The target, a miraculin-like protein from Salicaceae, offers the binder a largely hydrophobic surface formed by a helix near its N-terminus and a patch of strands and loops, with a few polar side chains at the rim.

Target sequence: MRIPKLTFSFLLFALTAISFQGAIDAQGPKDAVVDSDDNEVLLGLDYYIAITSPFDGMSLAMEASCPPPVVHRNNLSLLPIKFSSVVDSNDNVVREDTSLNLEFNVELNNSDCNVPAVWKVEFNASMKQWLVMIGGDRSHNRFQIAKACPYRKYFYQLRYCPVLGSIQFPCVTVRSLFKNRLNYMALNGDPIAVVLGQLVSST

The 80-residue starting minibinder: GKRYDSFEDFKDAMWDRAEEILEARGASEESENIVLLLLDRALYFLLENMPDELRAMYQSDDGEDAMDAEAERFIDALLS

Predicted structure:
Amino acid sequence: MRIPKLTFSFLLFALTAISFQGAIDAQGPKDAVVDSDDNEVLLGLDYYIAITSPFDGMSLAMEASCPPPVVHRNNLSLLPIKFSSVVDSNDNVVREDTSLNLEFNVELNNSDCNVPAVWKVEFNASMKQWLVMIGGDRSHNRFQIAKACPYRKYFYQLRYCPVLGSIQFPCVTVRSLFKNRLNYMALNGDPIAVVLGQLVSST
Amino acid sequence: GKRYDSFEDFKDAMWDRAEEILEARGASEESENIVLLLLDRALYFLLENMPDELRAMYQSDDGEDAMDAEAERFIDALLS
């Protein structure tokens, strides 16, 4: 008969330690996310998410797969994104460190790949990487926006926040992974900071 | 086998074992995805912060048994 292990579990210790590192201060209302013009970012409106320039922003690699992965590109294929939340309804303001959805404002129903343009994270077995994809569920609210640096306005990081049942686990910062000539939005890779901009007027 | 020569071999074995347990429990695709993500994060946390202790576990004569026990405890805690 084996004696039940009363001893230390490495994996559970690691998960507990990660969770303590991610604890946040619950003081007062959380700060509004602001765009590059210092305007509050609002739920349901269209924004561009830019990285190194206003022309390096979020797109879809439709050529790679269905559902396509989210990539960033320095060209004309930039897609607007809207934010939504089923949890916060007191005002329309996107707030730091609150759970929300990202969704491209794009029409896919006339293509071979008719999936919701809602962001999710999935493991890609061929790349062995955790990629941001579309095809997510608007009811899930798996993402957060956090300050990238305490001393720099307008620079944010995107975070994926795993939820299992009713429990949220510590968030993982979304990074840029360069592979096969594409810059994937992924959970591994180079750290990035993003800036939010409203749609440029077409006047 | 009894022990693992590298972290990569240990991680691959634990990943395969975790998938096996999750499938046997009828976990949804989403739950499986999230459990495997958390496993991946926990393993890299150990590698970064406790590399000698982690190696001592998986390179021991009981490495495979330790891998199985860790995978089962991890999934039991997350899906209970």
């Amino acid at each position: 008969m084996r004696i039940p292990k009363l001893t230390f579990s490495f994996l559970l210790f690691a998960l507990t330690a990660i969770s303590f590192q991610g604890a946040i201060d619950a003081q007062g209302p959380k700060d509004a996310v602001v765009d590059s013009d210092d305007n509050e970012v609002l739920l349901g409106l269209d924004y561009y998410i830019a990285i190194t320039s206003p022309f390096d922003g979020m797109s879809l690699a439709m050529e790679a797969s269905c559902p396509p992965p989210v990539v960033h590109r320095n060209n004309l294929s930039l897609l607007p994104i809207k934010f939504s939340s089923v949890v916060d309804s007191n005002d329309n303001v996107v707030r730091e460190d609150t759970s929300l959805n990202l969704e491209f404002n794009v029409e896919l129903n006339n293509s071979d790949c008719n999936v919701p343009a809602v962001w999710k994270v999935e493991f890609n077995a061929s790349m062995k990487q955790w990629l941001v994809m579309i095809g997510g569920d608007r009811s899930h609210n798996r993402f957060q926006i956090a300050k990238a640096c305490p001393y720099r306005k307008y620079f944010y990081q995107l975070r994926y926040c795993p939820v299992l049942g009713s429990i949220q686990f510590p968030c993982v910062t979304v990074r840029s992974l360069f592979k096969n000539r594409l810059n994937y939005m992924a959970l591994n890779g180079d750290p990035i900071a993003v800036v939010l901009g409203q749609l440029v007027s077409s006047t | 086998g009894k022990r693992y020569d590298s972290f990569e071999d240990f991680k691959d074995a634990m990943w395969d074992r975790a998938e096996e347990i999750l499938e046997a429990r009828g976990a949804s695709e989403e739950s499986e995805n999230i459990v495997l993500l958390l496993l991946d994060r926990a393993l890299y946390f150990l590698l970064e912060n406790m590399p000698d202790e982690l190696r001592a576990m998986y390179q021991s004569d009981d490495g495979e048994d330790a891998m199985d026990a860790e995978a089962e405890r991890f999934i039991d805690a997350l899906l209970s």

All structures and outcomes here come from computation, with no affinity measured. Each round makes one replacement in the parent, the best design so far.

## Round 1: Leu38Ile

Q: Leu38, in the binder's second helix, rests against target Phe169. Should Leu38Ile be expected to bind worse than the parent?

A: No, about the same, so the parent stays. Isoleucine also meets Phe169, and its similar size and hydrophobicity probably make it a fair substitute.

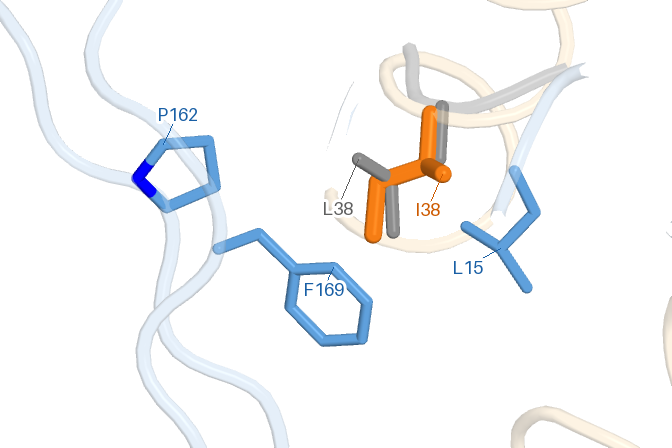
Leu38Ile beside target Leu15, Pro162 and Phe169, with the old side chain gray, the new one orange and target residues blue. Only one of the repeated predictions is pictured each time, with dashes for its possible hydrogen bonds; the discussion ignores those that don't recur across predictions.

## Round 2: Leu36Arg

Q: Binder Leu36, in the same helix, lies against target Trp130. Is Leu36Arg a predicted upgrade?

A: No, more of a sidegrade, and it is not kept. Arginine only grazes Trp130. Binder Trp15 also loses that ring while binder Asp40 settles against it, and binder Glu30 trades its polar bonds for contact with target Leu164. Leu36's own contact seems dispensable.

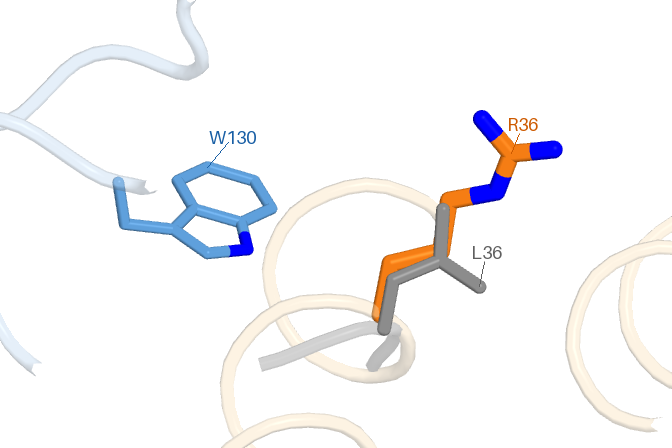
Leu36Arg with target Trp130.

## Round 3: Leu38Ala

Q: Does Leu38Ala, which trims the binder side chain touching target Phe169, bind more tightly than the parent in the model?

A: No, less tightly, so leucine stays. Alanine still reaches Phe169, but binder Ile34 and Leu78 lose target Leu164, and binder Leu37 loses target Pro162. Since isoleucine is tolerated, the position probably needs hydrophobic bulk to support the surrounding packing.

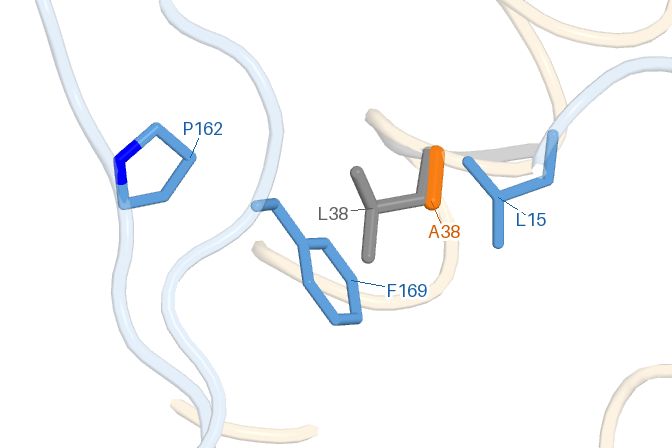
Leu38Ala with target Leu15, Pro162 and Phe169.

## Round 4: Ser31Asp

Q: Ser31, early in the binder's second helix, just brushes target Leu164. Is Ser31Asp predicted to bind worse than the parent?

A: No, it should bind better, and it becomes the parent. Aspartate sits more fully against Leu164. A charged side chain is an unusual partner for leucine, however, and no new polar bond appears, so the cause is uncertain.

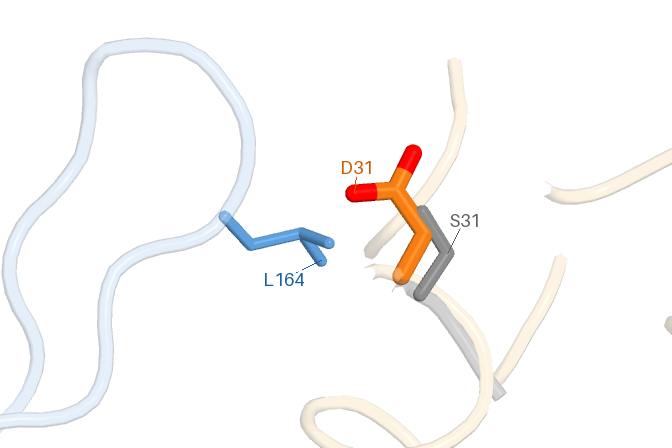
Ser31Asp with target Leu164.

## Round 5: Leu78Glu

Q: Leu78, in the binder's fourth helix, contacts target Leu15, Leu164 and Phe169. Is Leu78Glu a computed upgrade?

A: No, a large downgrade, and it is dropped. Glutamate makes only glancing contact with those residues and target Leu12, and binder Asp40 loses its hydrogen bond to target Trp130. Leucine bridges the target's helix and loops, and a carboxylate is probably costly in such oily surroundings.

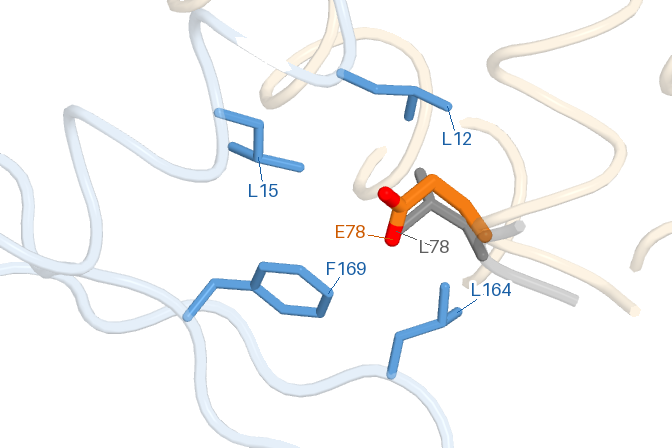
Leu78Glu with target Leu12, Leu15, Leu164 and Phe169.

## Round 6: Asp31Gly

Q: The parent's Asp31 leans on target Leu164. Is Asp31Gly expected to bind more tightly?

A: No, about as tightly, so aspartate remains. Glycine hardly meets Leu164, and binder Glu30 moves onto that leucine, giving up target His140 and Arg142. Because glycine does about as well, contact between position 31 and Leu164 cannot by itself explain aspartate's advantage over serine.

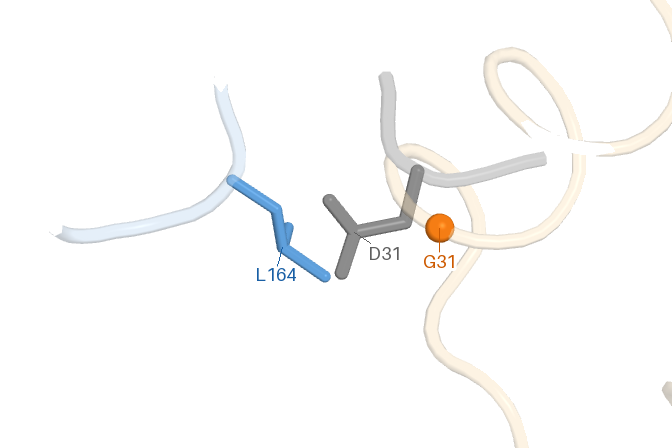
Asp31Gly with target Leu164.

## Round 7: Leu37Trp

Q: Leu37, in the binder's second helix, nestles among target Trp130, Tyr160, Pro162 and Leu187. Should Leu37Trp be expected to bind worse than the parent?

A: Yes, far worse, and it is discarded. Tryptophan reaches target Val172 but loses Tyr160, and binder Arg41 no longer hydrogen-bonds to the backbone of target Pro170. The double ring is probably too large for this pocket and disturbs its neighbors.

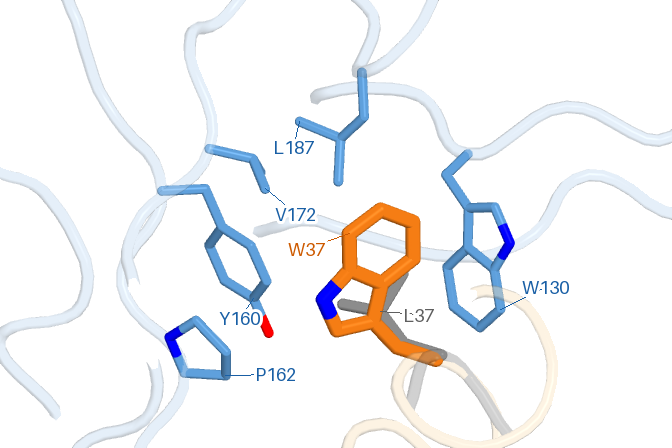
Leu37Trp with target Trp130, Tyr160, Pro162, Val172 and Leu187.

## Round 8: Ile34Val

Q: Ile34, in the binder's second helix, meets the target loop at Pro162, Val163 and Leu164. Is Ile34Val a predicted upgrade?

A: No, a sidegrade, leaving the parent unchanged. Valine keeps Val163 and Leu164 but loses Pro162, and binder Glu29 comes near the like-charged target Glu122. A slightly smaller side chain with the same branching apparently suffices.

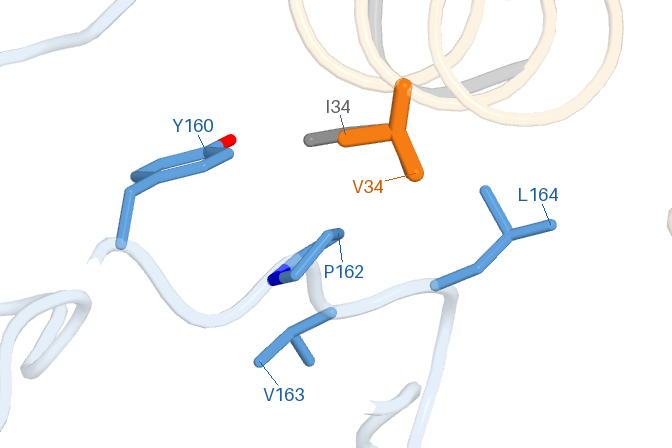
Ile34Val with target Tyr160, Pro162, Val163 and Leu164.

## Round 9: Phe45Leu

Q: Phe45, late in the binder's second helix, covers Ala14, Ala17 and Ile18 of the target helix. Does Phe45Leu bind more tightly in the model?

A: No, about as tightly, and it is not adopted. Of those partners, leucine keeps only Ala14, which suggests that the ring's wider reach contributes little.

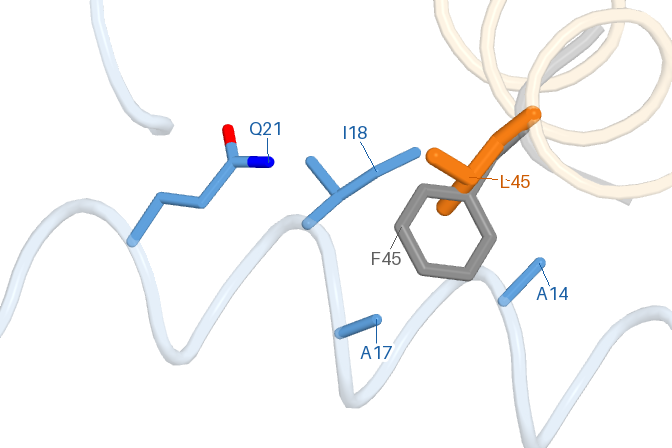
Phe45Leu with target Ala14, Ala17, Ile18 and Gln21.

## Round 10: Asp12Ala

Q: Asp12, in the binder's first helix, has no lasting contact with the target. Is Asp12Ala predicted to bind worse than the parent?

A: No, about the same, and the parent stands. Alanine finds no steady partner either, so the lost charge probably matters little to the interface.

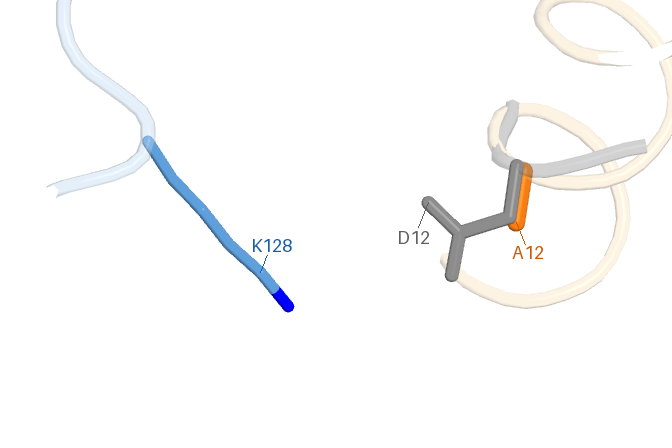
Asp12Ala with target Lys128.

## Round 11: Trp15Met

Q: Trp15, also in the binder's first helix, presses on Phe123 and Trp130 in the target's strands. Is Trp15Met a computed upgrade?

A: No, a downgrade, so tryptophan stays. Methionine loses Phe123 and only skims Trp130. A thin, flexible chain probably cannot supply the broad surface that tryptophan offers these aromatic rings.

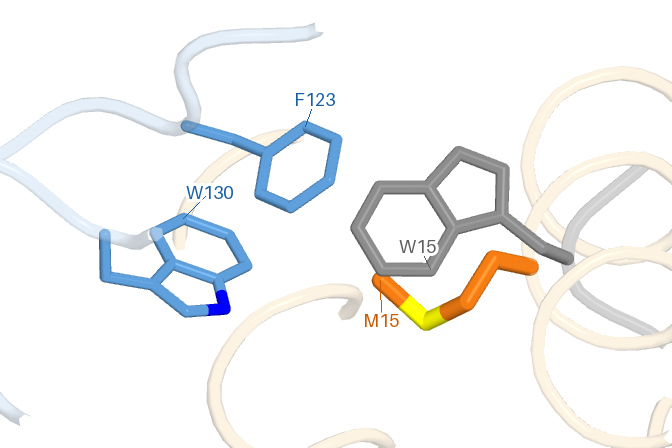
Trp15Met with target Phe123 and Trp130.

## Round 12: Ile34Tyr

Q: Is Ile34Tyr, which puts a ring where the binder touches target Pro162, Val163 and Leu164, expected to bind more tightly than the parent?

A: No, much less tightly, and it is rejected. Tyrosine keeps all those partners, but binder Asn33 loses target Glu122, and distant binder Met50 loses target Phe10 and Phe13. The ring may fit only by shifting the binder.

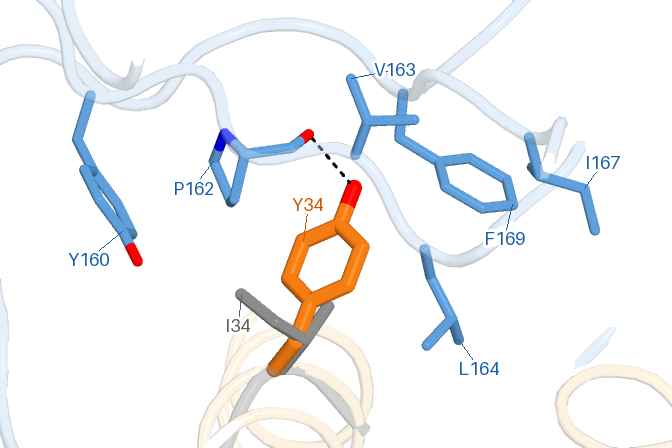
Ile34Tyr with target Tyr160, Pro162, Val163, Leu164, Ile167 and Phe169.

## Round 13: Ile34Trp

Q: Should Ile34Trp, with a larger ring in place of the binder isoleucine on that same target loop, be expected to bind worse than the parent?

A: Yes, far worse, so isoleucine remains. Tryptophan adds target Arg142 and Tyr160 but loses Val163. Binder Asn33 again leaves target Glu122, and binder Asp40 loses its hydrogen bond to target Trp130. As with tyrosine, crowding is a likely cause.

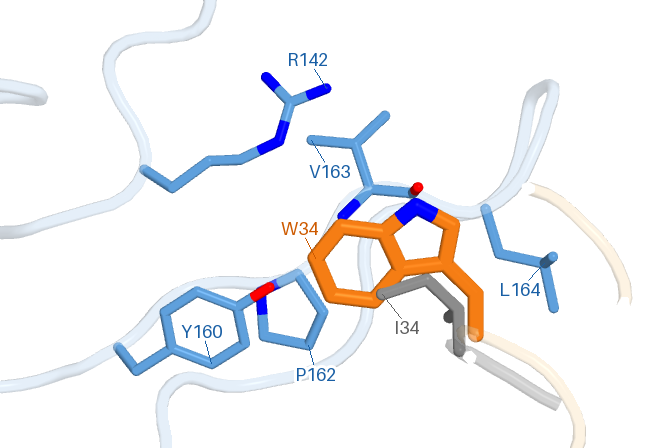
Ile34Trp with target Arg142, Tyr160, Pro162, Val163 and Leu164.

## Round 14: Ile34Met

Q: Is Ile34Met, which sets an unbranched binder side chain where isoleucine meets target Pro162, Val163 and Leu164, a predicted upgrade?

A: No, a downgrade, though milder than the rings, and it is set aside. Methionine touches target Tyr160 and Pro162, abandoning Val163 and Leu164. Together, these variants suggest that the site suits a compact side chain branched near the backbone.

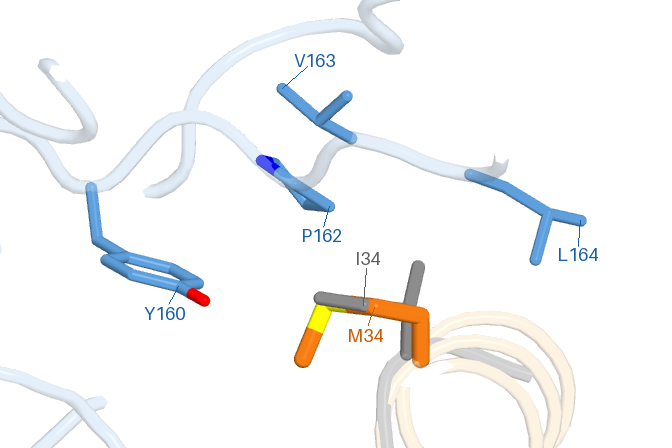
Ile34Met with target Tyr160, Pro162, Val163 and Leu164.

## Round 15: Phe45His

Q: Binder Phe45 lies over target Ala14, Ala17 and Ile18. Does Phe45His bind more tightly than the parent in the model?

A: No, about as tightly, so phenylalanine stays. Histidine keeps the same partners, while binder Pro51 and Leu54 take over from Met50 at target Phe10. With leucine also accepted, this position seems to require neither a ring nor strong hydrophobicity.

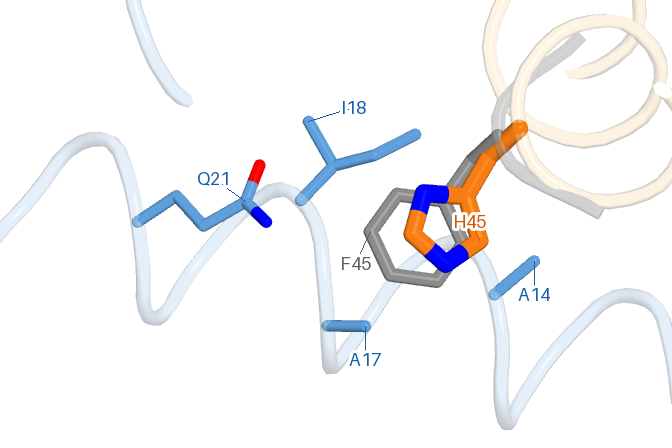
Phe45His with target Ala14, Ala17, Ile18 and Gln21.

## Round 16: Met57Ile

Q: Met57, in the binder's third helix, touches target Phe10. Is Met57Ile predicted to bind worse than the parent?

A: No, about the same, and it is not carried forward. Isoleucine retains Phe10, although binder Glu53 loses it. Either hydrophobic side chain seems able to cover the ring.

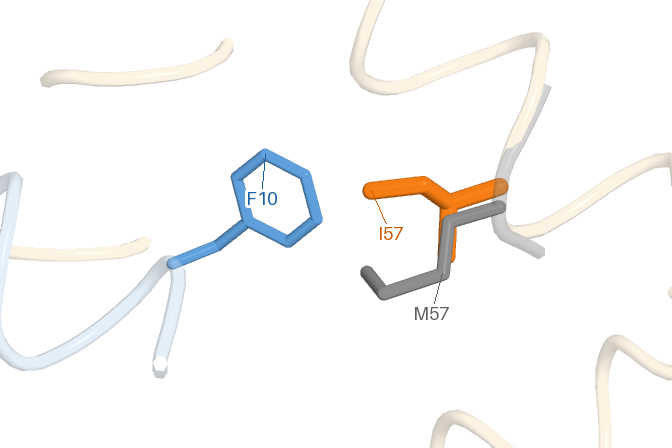
Met57Ile with target Phe10.

## Round 17: Glu30Asp

Q: Glu30, early in the binder's second helix, hydrogen-bonds to target His140 and forms a salt bridge with target Arg142. Is Glu30Asp a computed upgrade?

A: Yes, an upgrade, and it becomes the parent. Aspartate keeps the salt bridge without the His140 bond, and binder Ile34 now also touches Arg142. The shorter acid may draw the arginine closer while having less flexibility to lose on binding.

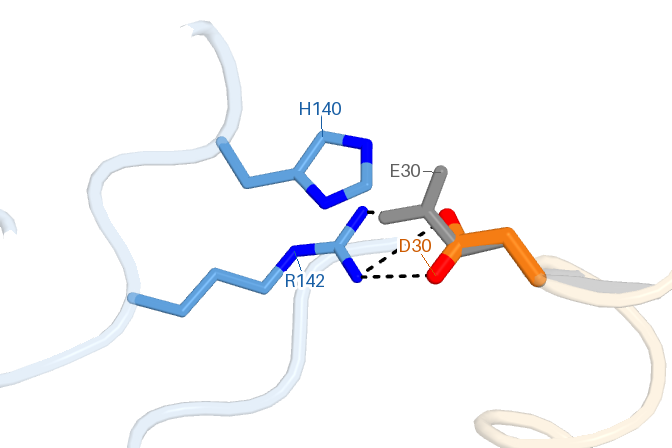
Glu30Asp with target His140 and Arg142.

## What this target wants

The best design is Glu30Asp/Ser31Asp. It is predicted to bind far better than the start, and its interface is modelled with confidence.

Final sequence: GKRYDSFEDFKDAMWDRAEEILEARGASEDDENIVLLLLDRALYFLLENMPDELRAMYQSDDGEDAMDAEAERFIDALLS

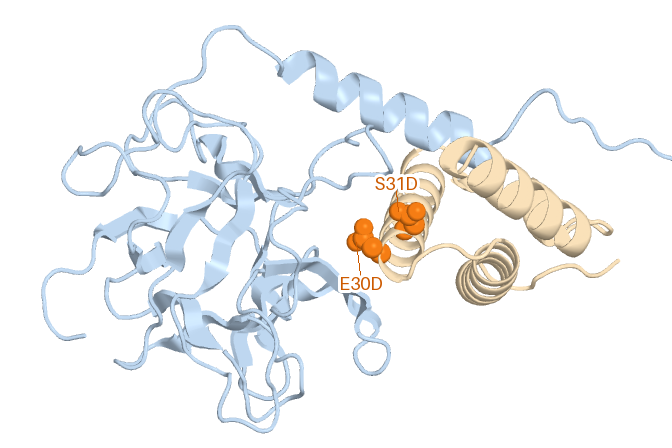
The whole final complex, with the target pale blue, the binder pale orange and side chains that differ from the start as orange spheres.

The predictions favor a closely fitted hydrophobic core on the binder: leucine at 37 in the pocket by target Trp130 and Tyr160, leucine or isoleucine at 38 against target Phe169, and isoleucine or valine at 34 on the loop around target Leu164. They also favor binder Leu78 spanning target Leu15, Leu164 and Phe169, and binder Trp15 against target Phe123 and Trp130.

At the rim, they favor aspartate at binder position 30, paired with target Arg142, and aspartate over serine at 31, where glycine does about as well. Binder positions 12, 36, 45 and 57 tolerate the replacements tried. Binder Leu46 and Glu70 also grip the target's N-terminal helix region, but their importance is untested.

The predicted changes to avoid in the binder are large rings at 34 or 37, methionine at 15 or 34, alanine at 38 and a negative charge at 78.